Side-chain substitutions in a nanobody designed against Deima_1782

The target is the bacterial UPF0225 protein Deima_1782: MSTFSASTYPPFKPCPCGSGRSYSACCAPRHDGSRPAETAEALMRSRYSAYVLNIEPYIRASWHPDTCPEDLLLNDGTKWLSLKITGTEAGGPDDERGTVSFDAMYHLHGRKRRLRERSEFTRLNGAWVYVDGVIS

The starting nanobody, numbered sequentially along its chain: QVQLVESGGGLVQPRGSLRLSCAASGFSIKYWDMSWYRQAPGKEREMVSTIDPDGSWKNYSDSVKGRFTISRDNAKNTVYLHMNSLKPEDTAVYYCNALRPRYRPWGQGTQVTVSS

Here is the predicted structure of the unmutated complex.
């Protein structure tokens, strides 16, 4: 089975990615494999939601194998607070590559911090995957 | 690949001093709070000191306050822990780590042994 589950998150609750859609209408189909991300932005949002919901298999599966850390460990104490997509370059349904820029707020070890990144995405066997990012 | 390499540990007499270094590669430390941790045999890893990205804020555990100084050199991508007035209770493997989300690998650490 290739489904990944956030079994404790209600399907009608707002999606963690902040899109304004319910989880079931936004990122849940990416996580359960029924409707893989069609764009780089959709993949980025689904990966953010997976970090929020601690869905490690999805994070690994959506990471380019050349850049995915072998010793990846979620549940590191990070509490994600918000996500804002600030821009995209390519990454549409017919593209092979794209970038997504975002601004995410989080708490870690008692400190509220901001992650600003321009993330690179590419197709691997027809599916969008994360490659790496540039922090600013 | 993201890597942290701790060095500078060793065997030292009580009340002695050591300077630990943590060289980071695969990412820039300048964006992150950096922390030193230690783990003695049979105990949990504990945070010793933290320094913010520009070095303007530093924090220390009560057990090392006044004896240890954390610093950073962002141009060299390196964090330091200067340890003075060492005690046998400071014996541990020392690790550094970045307080960054998503991926926080640990290095091998560097052994500090304070003879009794």
């Amino acid at each position: 089975m290739s489904t990944f589950s956030a079994s404790t998150y209600p399907p009608f609750k707002p999606c963690p990615c902040g899109s304004g859609r319910s989880y079931s209408a936004c990122c849940a189909p990416r996580h359960d494999g029924s409707r893989p991300a069609e764009t780089a932005e959709a993949l980025m949002r689904s990966r953010y939601s997976a970090y929020v919901l601690n869905i490690e298999p999805y994070i690994r599966a959506s990471w380019h194998p050349d850049t995915c850390p072998e010793d990846l460990l979620l549940n590191d104490g990070t509490k994600w607070l918000s996500l804002k997509i600030t821009g995209t370059e390519a990454g549409g349904p017919d593209d092979e590559r794209g970038t997504v820029s975002f601004d995410a707020m989080y708490h870690l070890h008692g400190r509220k911090r901001r992650l600003r990144e321009r993330s690179e995405f590419t197709r691997l066997n027809g599916a969008w995957v994360y490659v790496d990012g540039v922090i600013s | 690949q993201v890597q942290l390499v701790e060095s500078g540990g060793g065997l030292v007499q009580p009340r002695g001093s050591l300077r630990l270094s943590c060289a980071a590669s695969g990412f820039s430390i300048k964006y992150w709070d950096m922390s030193w941790y230690r783990q003695a045999p049979g105990k949990e890893r504990e945070m010793v000191s933290t320094i913010d990205p520009d070095g303007s804020w530093k924090n220390y555990s009560d057990s090392v306050k006044g004896r240890f100084t954390i610093s950073r050199d962002n141009a060299k991508n390196t964090v330091y822990l200067h340890m003075n007035s060492l005690k046998p209770e400071d014996t541990a493997v020392y690790y550094c780590n970045a307080l960054r989300p998503r991926y926080r690998p640990w290095g091998q650490g560097t052994q500090v042994t304070v003879s009794s």

All structures and binding effects described here were computed, and none was measured.

1. The first candidate had isoleucine in place of Arg102 and phenylalanine in place of Tyr103, both in the nanobody's CDR3, and computed binding went down relative to the parent, the starting design. Isoleucine still lay against target Tyr51 and Trp80 and gained a backbone hydrogen bond with Leu73, but lost arginine's salt bridge to Glu117. Phenylalanine, lacking a hydroxyl, gave up the hydrogen bond to target Asp71. Either polar loss may have mattered.

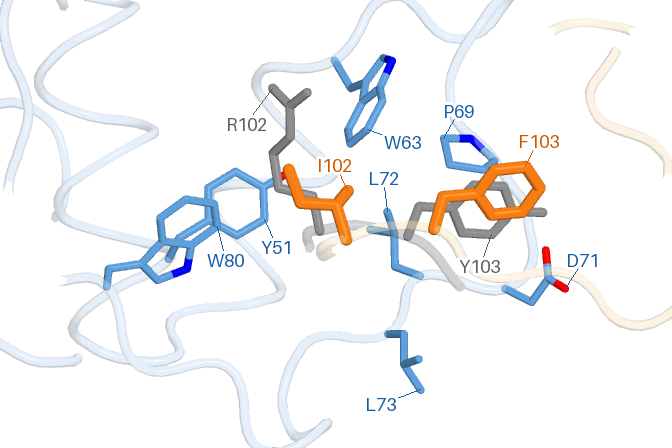
Ile102 and Phe103 with target Tyr51, Asp71 and Trp80, showing old side chains in gray, new ones in orange and target residues in blue. These views use one predicted model apiece and draw its polar contacts as dashes; the text follows the consensus of the predictions, so the two can differ.

2. Glutamine in place of CDR3 Pro101, with tryptophan in place of Arg102, was predicted to destabilize the complex greatly. Proline had nestled against target Thr78, Trp80 and Tyr106, whereas glutamine lay by Leu115 and Ile135 in a repositioned nanobody. Tryptophan made broad contacts, including target Phe102 and Tyr130, but the salt bridge was gone and binder Tyr31 left Ile135 and Ser136. The new contacts evidently did not compensate.

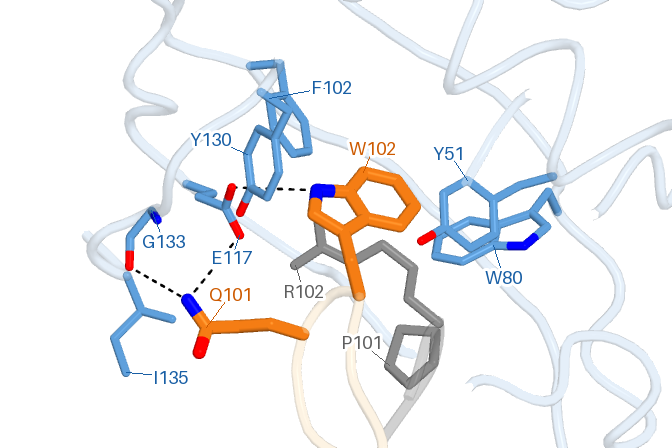
Gln101 and Trp102 with target Tyr51, Trp80, Glu117 and Ile135.

3. With tyrosine in place of CDR3 Leu99 and histidine in place of Tyr103, the modelled interaction got weaker. The nanobody settled differently, and position 99 moved from target His109 to Leu73 and Asp76. Histidine hydrogen-bonded to target Glu117, abandoning the tyrosine's site at Pro69, Asp71 and Leu72, while binder Tyr31 again lost its hold.

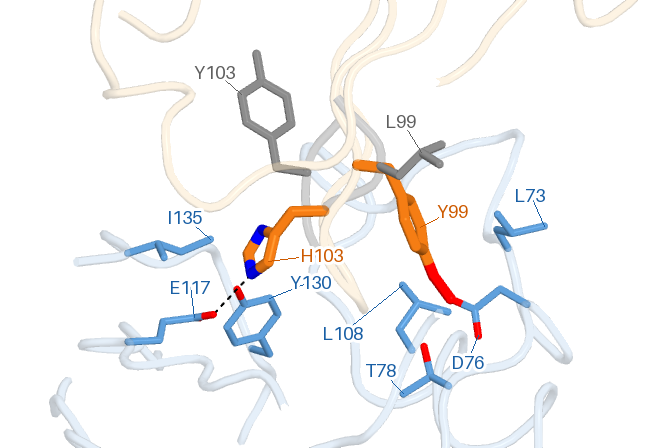
Tyr99 and His103 with target Leu73, Asp76 and Glu117, the old binder overlaid on the new pose.

4. Leucine in place of Pro101, alone, had a strongly negative predicted effect. The candidate could not be placed reliably on the target. Proline is compact and restrains the backbone, so the loop may have needed its rigidity, its fit against target Trp80 and Tyr106, or both.

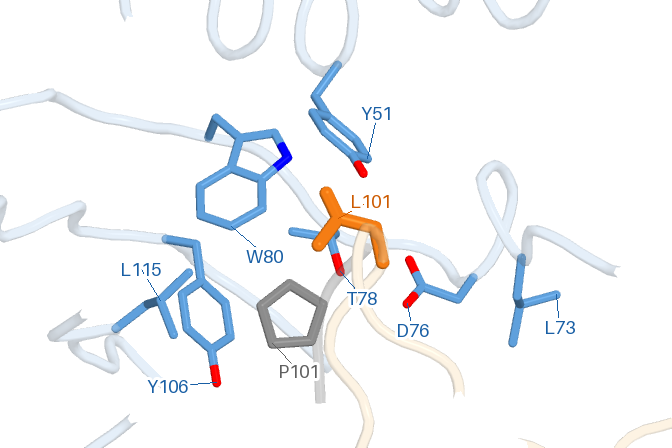
Leu101 with target Thr78, Trp80 and Tyr106.

5. Methionine in place of CDR3 Pro105 lowered computed binding. The proline had only grazed target Asp71, and methionine found no lasting partner. Yet the nanobody shifted and its Tyr31 lost target Ile135, suggesting that this proline helped by shaping the loop.

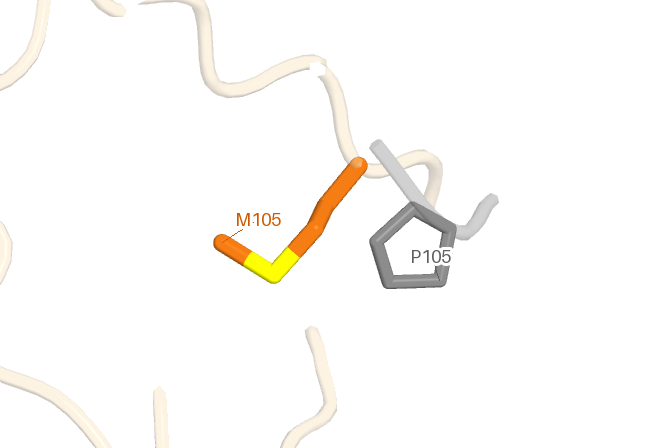
Met105, with the old binder overlaid on the new pose and no target residue near enough to draw.

6. Lysine in place of Pro53, in CDR2, was predicted to stabilize the complex. Proline had made only glancing contact with target Arg113. Lysine brought a like charge near that arginine, which is normally unfavorable, and binder Asp33 lost its packing against target Arg111. The contacts did not explain the gain. This candidate became the parent.

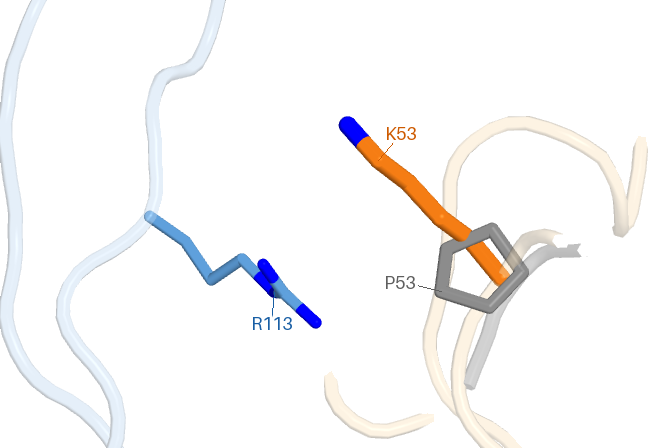
Lys53 near target Arg113.

7. With valine in place of CDR1 Tyr31 and glutamate in place of Leu99, the modelled interaction got stronger. Valine preserved the contacts with target Ile135 and Ser136. Leucine had rested against target Leu108 and His109; glutamate hydrogen-bonded to His109, lay against Arg113 and made a hydrogen bond to Tyr106 through its backbone. Binder framework residue Tyr37 also gained a hydrogen bond to His109. An acid plausibly suited this basic patch, although neither substitution was tested alone. Both joined Lys53 in the new parent.

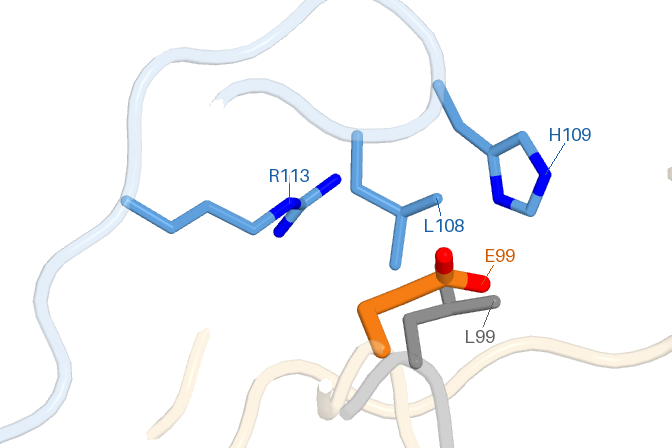
Glutamate in place of Leu99, with target Leu108, His109 and Arg113.

8. Arginine in place of CDR1 Trp32, with aspartate in place of Glu99, sent computed binding sharply down. Tryptophan had covered target Leu115 and Ile135, a nonpolar surface with which arginine made no stable contact. Aspartate kept the hydrogen bond to target His109 and formed a salt bridge with Arg113, though the bond to Tyr106 disappeared. Losing the aromatic ring seemed the likelier cause, but the pair did not isolate it.

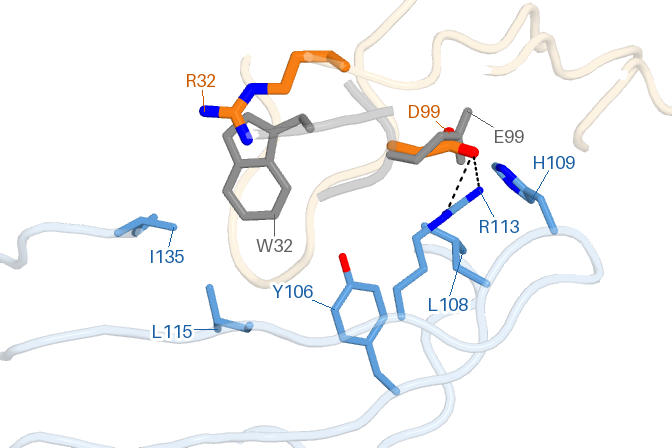
Arg32 and Asp99 with target His109, Arg113, Leu115 and Ile135.

9. For threonine in place of Tyr103 and phenylalanine in place of Pro105, the predicted effect was strongly negative. Neither new side chain engaged the target consistently, so the tyrosine's contacts with target Pro69, Asp71 and Leu72 went unreplaced. The nanobody also moved, separating its Trp32 from target Ile135 and breaking the salt bridge from its Asp33 to Arg111.

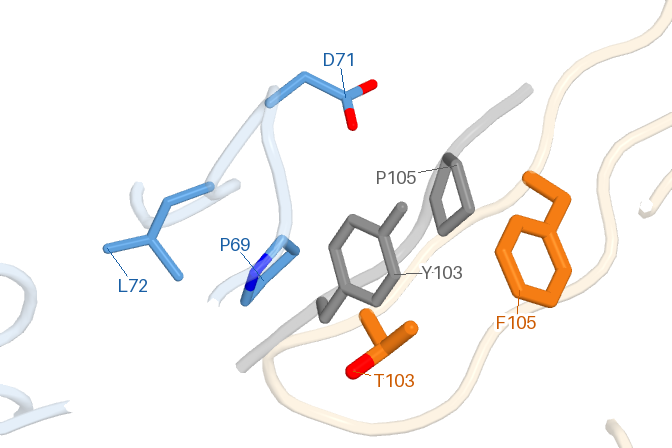
Thr103 and Phe105 with target Pro69, Asp71 and Leu72.

10. Valine in place of Trp32 made the modelled interaction much weaker. Although nonpolar, valine was apparently too small to reach target Leu115 and Ile135. Hydrogen bonds from binder Tyr37 to target His109 and from binder Glu99 to target Tyr106 also vanished, so the tryptophan may have supported neighboring contacts.

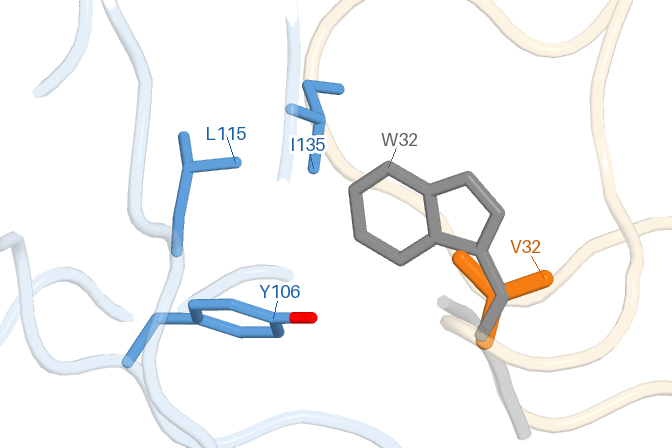
Val32 with target Tyr106, Leu115 and Ile135.

11. Tyrosine in place of CDR1 Asp33, with aspartate in place of Tyr103, was predicted to destabilize the complex. The new tyrosine lay against target Arg111 and Arg113 and hydrogen-bonded to the former, but could not reproduce aspartate's salt bridges to them. At position 103, only the contact with target Pro69 survived, and an acid was probably a poor neighbor for Asp71.

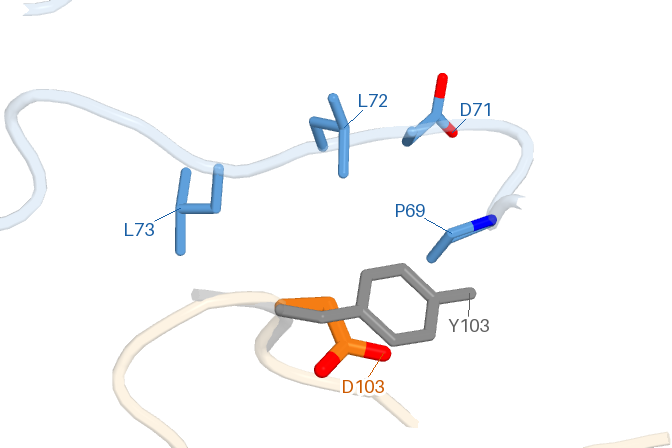
Aspartate in place of Tyr103, with target Pro69, Asp71 and Leu72.

12. Computed binding fell steeply with alanine in place of Trp32 and tryptophan in place of Asp33. No dependable binding arrangement emerged. The pair removed both the ring covering target Leu115 and Ile135 and the charge paired with Arg111 and Arg113, and their separate costs were unresolved.

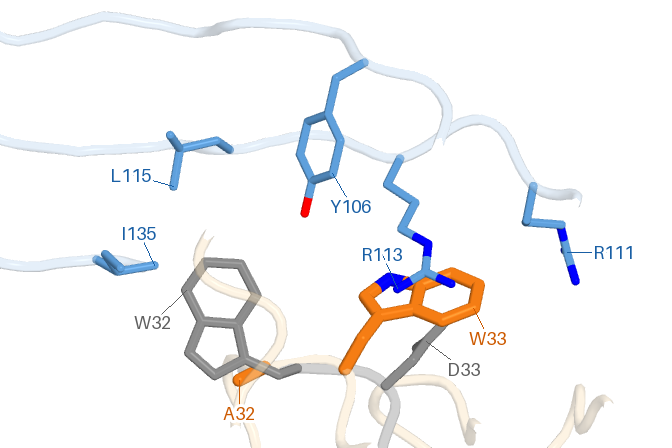
Ala32 and Trp33 with target Arg111, Arg113, Leu115 and Ile135.

13. Tryptophan in place of Asp33, now with isoleucine in place of CDR3 Arg100, also made the modelled interaction far weaker. The ring rested against target Arg111 and Arg113, but the salt bridges were lost, as were binder Glu99's backbone bond to target Tyr106 and its packing against His109. Position 100 touched the target only lightly before and after, which pointed toward the missing acid without excluding an effect on the loop.

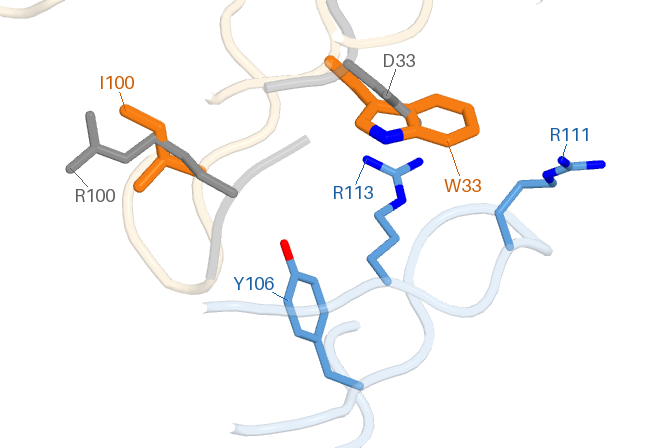
Trp33 and Ile100 with target Tyr106, Arg111 and Arg113.

14. Phenylalanine in place of Pro101 and histidine in place of Arg102 were predicted to destabilize the complex severely, and the nanobody's placement became uncertain. As with glutamine and leucine, a larger residue had displaced the proline beside target Trp80. Histidine, shorter than arginine and mostly neutral, was also unlikely to replace the salt bridge to target Glu117.

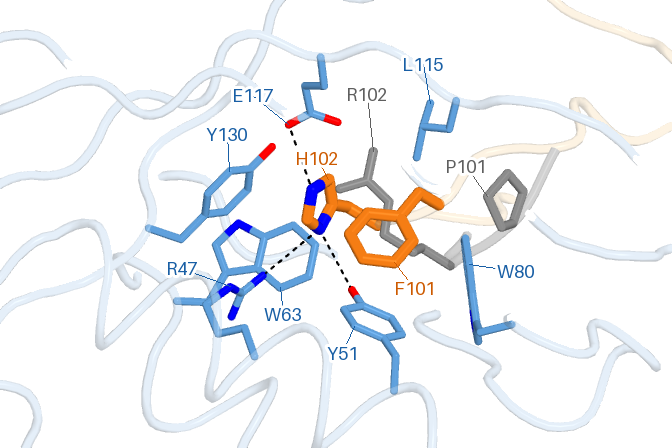
Phe101 and His102 with target Tyr51, Trp80 and Glu117.

15. Methionine in place of Tyr103 had a large negative predicted effect. It merely brushed target Leu73 and Asp76, forfeiting the packing against Pro69, Asp71 and Leu72 and the hydrogen bond to Asp71. Binder Arg102 lost target Trp80 as well. This single substitution indicated that a flexible nonpolar chain could not stand in for the tyrosine.

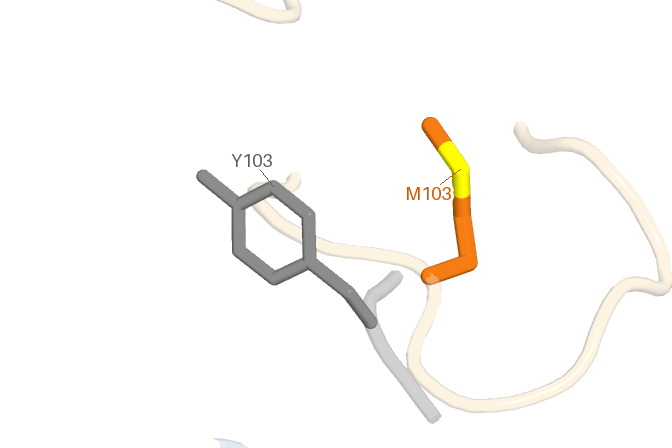
Met103, with the old binder overlaid on the new pose and no target residue close enough to show.

16. With glutamine in place of Val31 and phenylalanine in place of Glu99, computed binding dropped a long way. The candidate had no trustworthy placement to inspect. Phenylalanine could not supply glutamate's side-chain hydrogen bond to target His109, and glutamine was more polar than the valine beside Ile135, so either could have contributed.

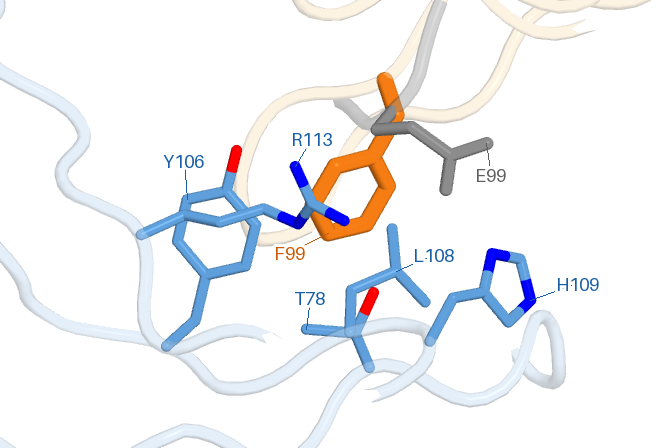
Phenylalanine in place of Glu99, with target Tyr106, His109 and Arg113, the candidate overlaid on the parent's pose.

17. Leucine in place of Trp32 weakened the modelled interaction. Like valine, it failed to maintain contact with target Leu115 and Ile135, although the penalty was smaller and the other contacts persisted. The position appeared to need tryptophan's size and reach as well as its nonpolar character.

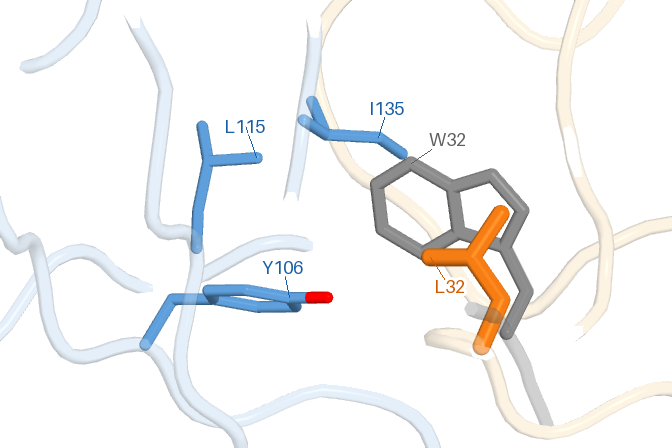
Leu32 with target Tyr106, Leu115 and Ile135.

The best design overall was candidate 7, carrying Val31, Lys53 and Glu99. Its interface was modelled with confidence, and its computed binding exceeded that of the starting nanobody.

Its sequence: QVQLVESGGGLVQPRGSLRLSCAASGFSIKVWDMSWYRQAPGKEREMVSTIDKDGSWKNYSDSVKGRFTISRDNAKNTVYLHMNSLKPEDTAVYYCNAERPRYRPWGQGTQVTVSS

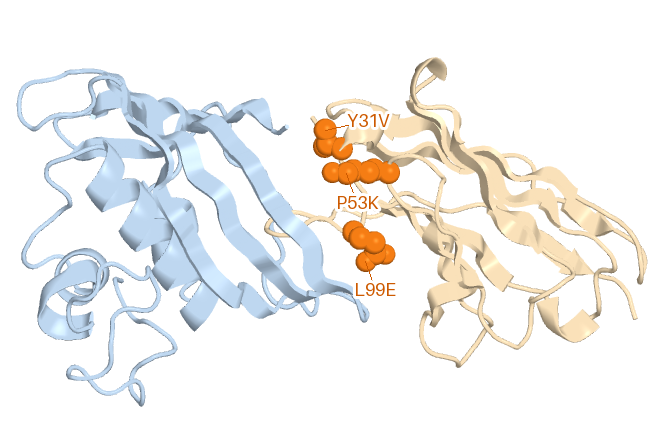
The whole final complex, with the target pale blue, the binder pale orange and side chains that differ from the start as orange spheres.

Against this target, the predictions favored a large aromatic at binder position 32, covering target Leu115 and Ile135, with valine sufficient at position 31. The target's basic patch appeared to suit acids: binder Asp33 for Arg111 and Arg113, and binder Glu99 for His109, which framework Tyr37 and Met47 also contacted. In CDR2, Trp57 lay against target Arg111, and lysine was preferred to proline at position 53 for unclear reasons.

In CDR3, the predictions favored compact Pro101 against target Thr78, Trp80 and Tyr106, a long cationic Arg102 running past Tyr51 and Trp80 to Glu117, and Tyr103 offering both a ring and a hydrogen bond at Pro69, Asp71 and Leu72. Single substitutions argued against shrinking Trp32 or replacing Pro101, Tyr103 or Pro105. Trading the charges of Asp33 or Arg102 for bulk also looked best avoided, though that evidence came only from paired substitutions.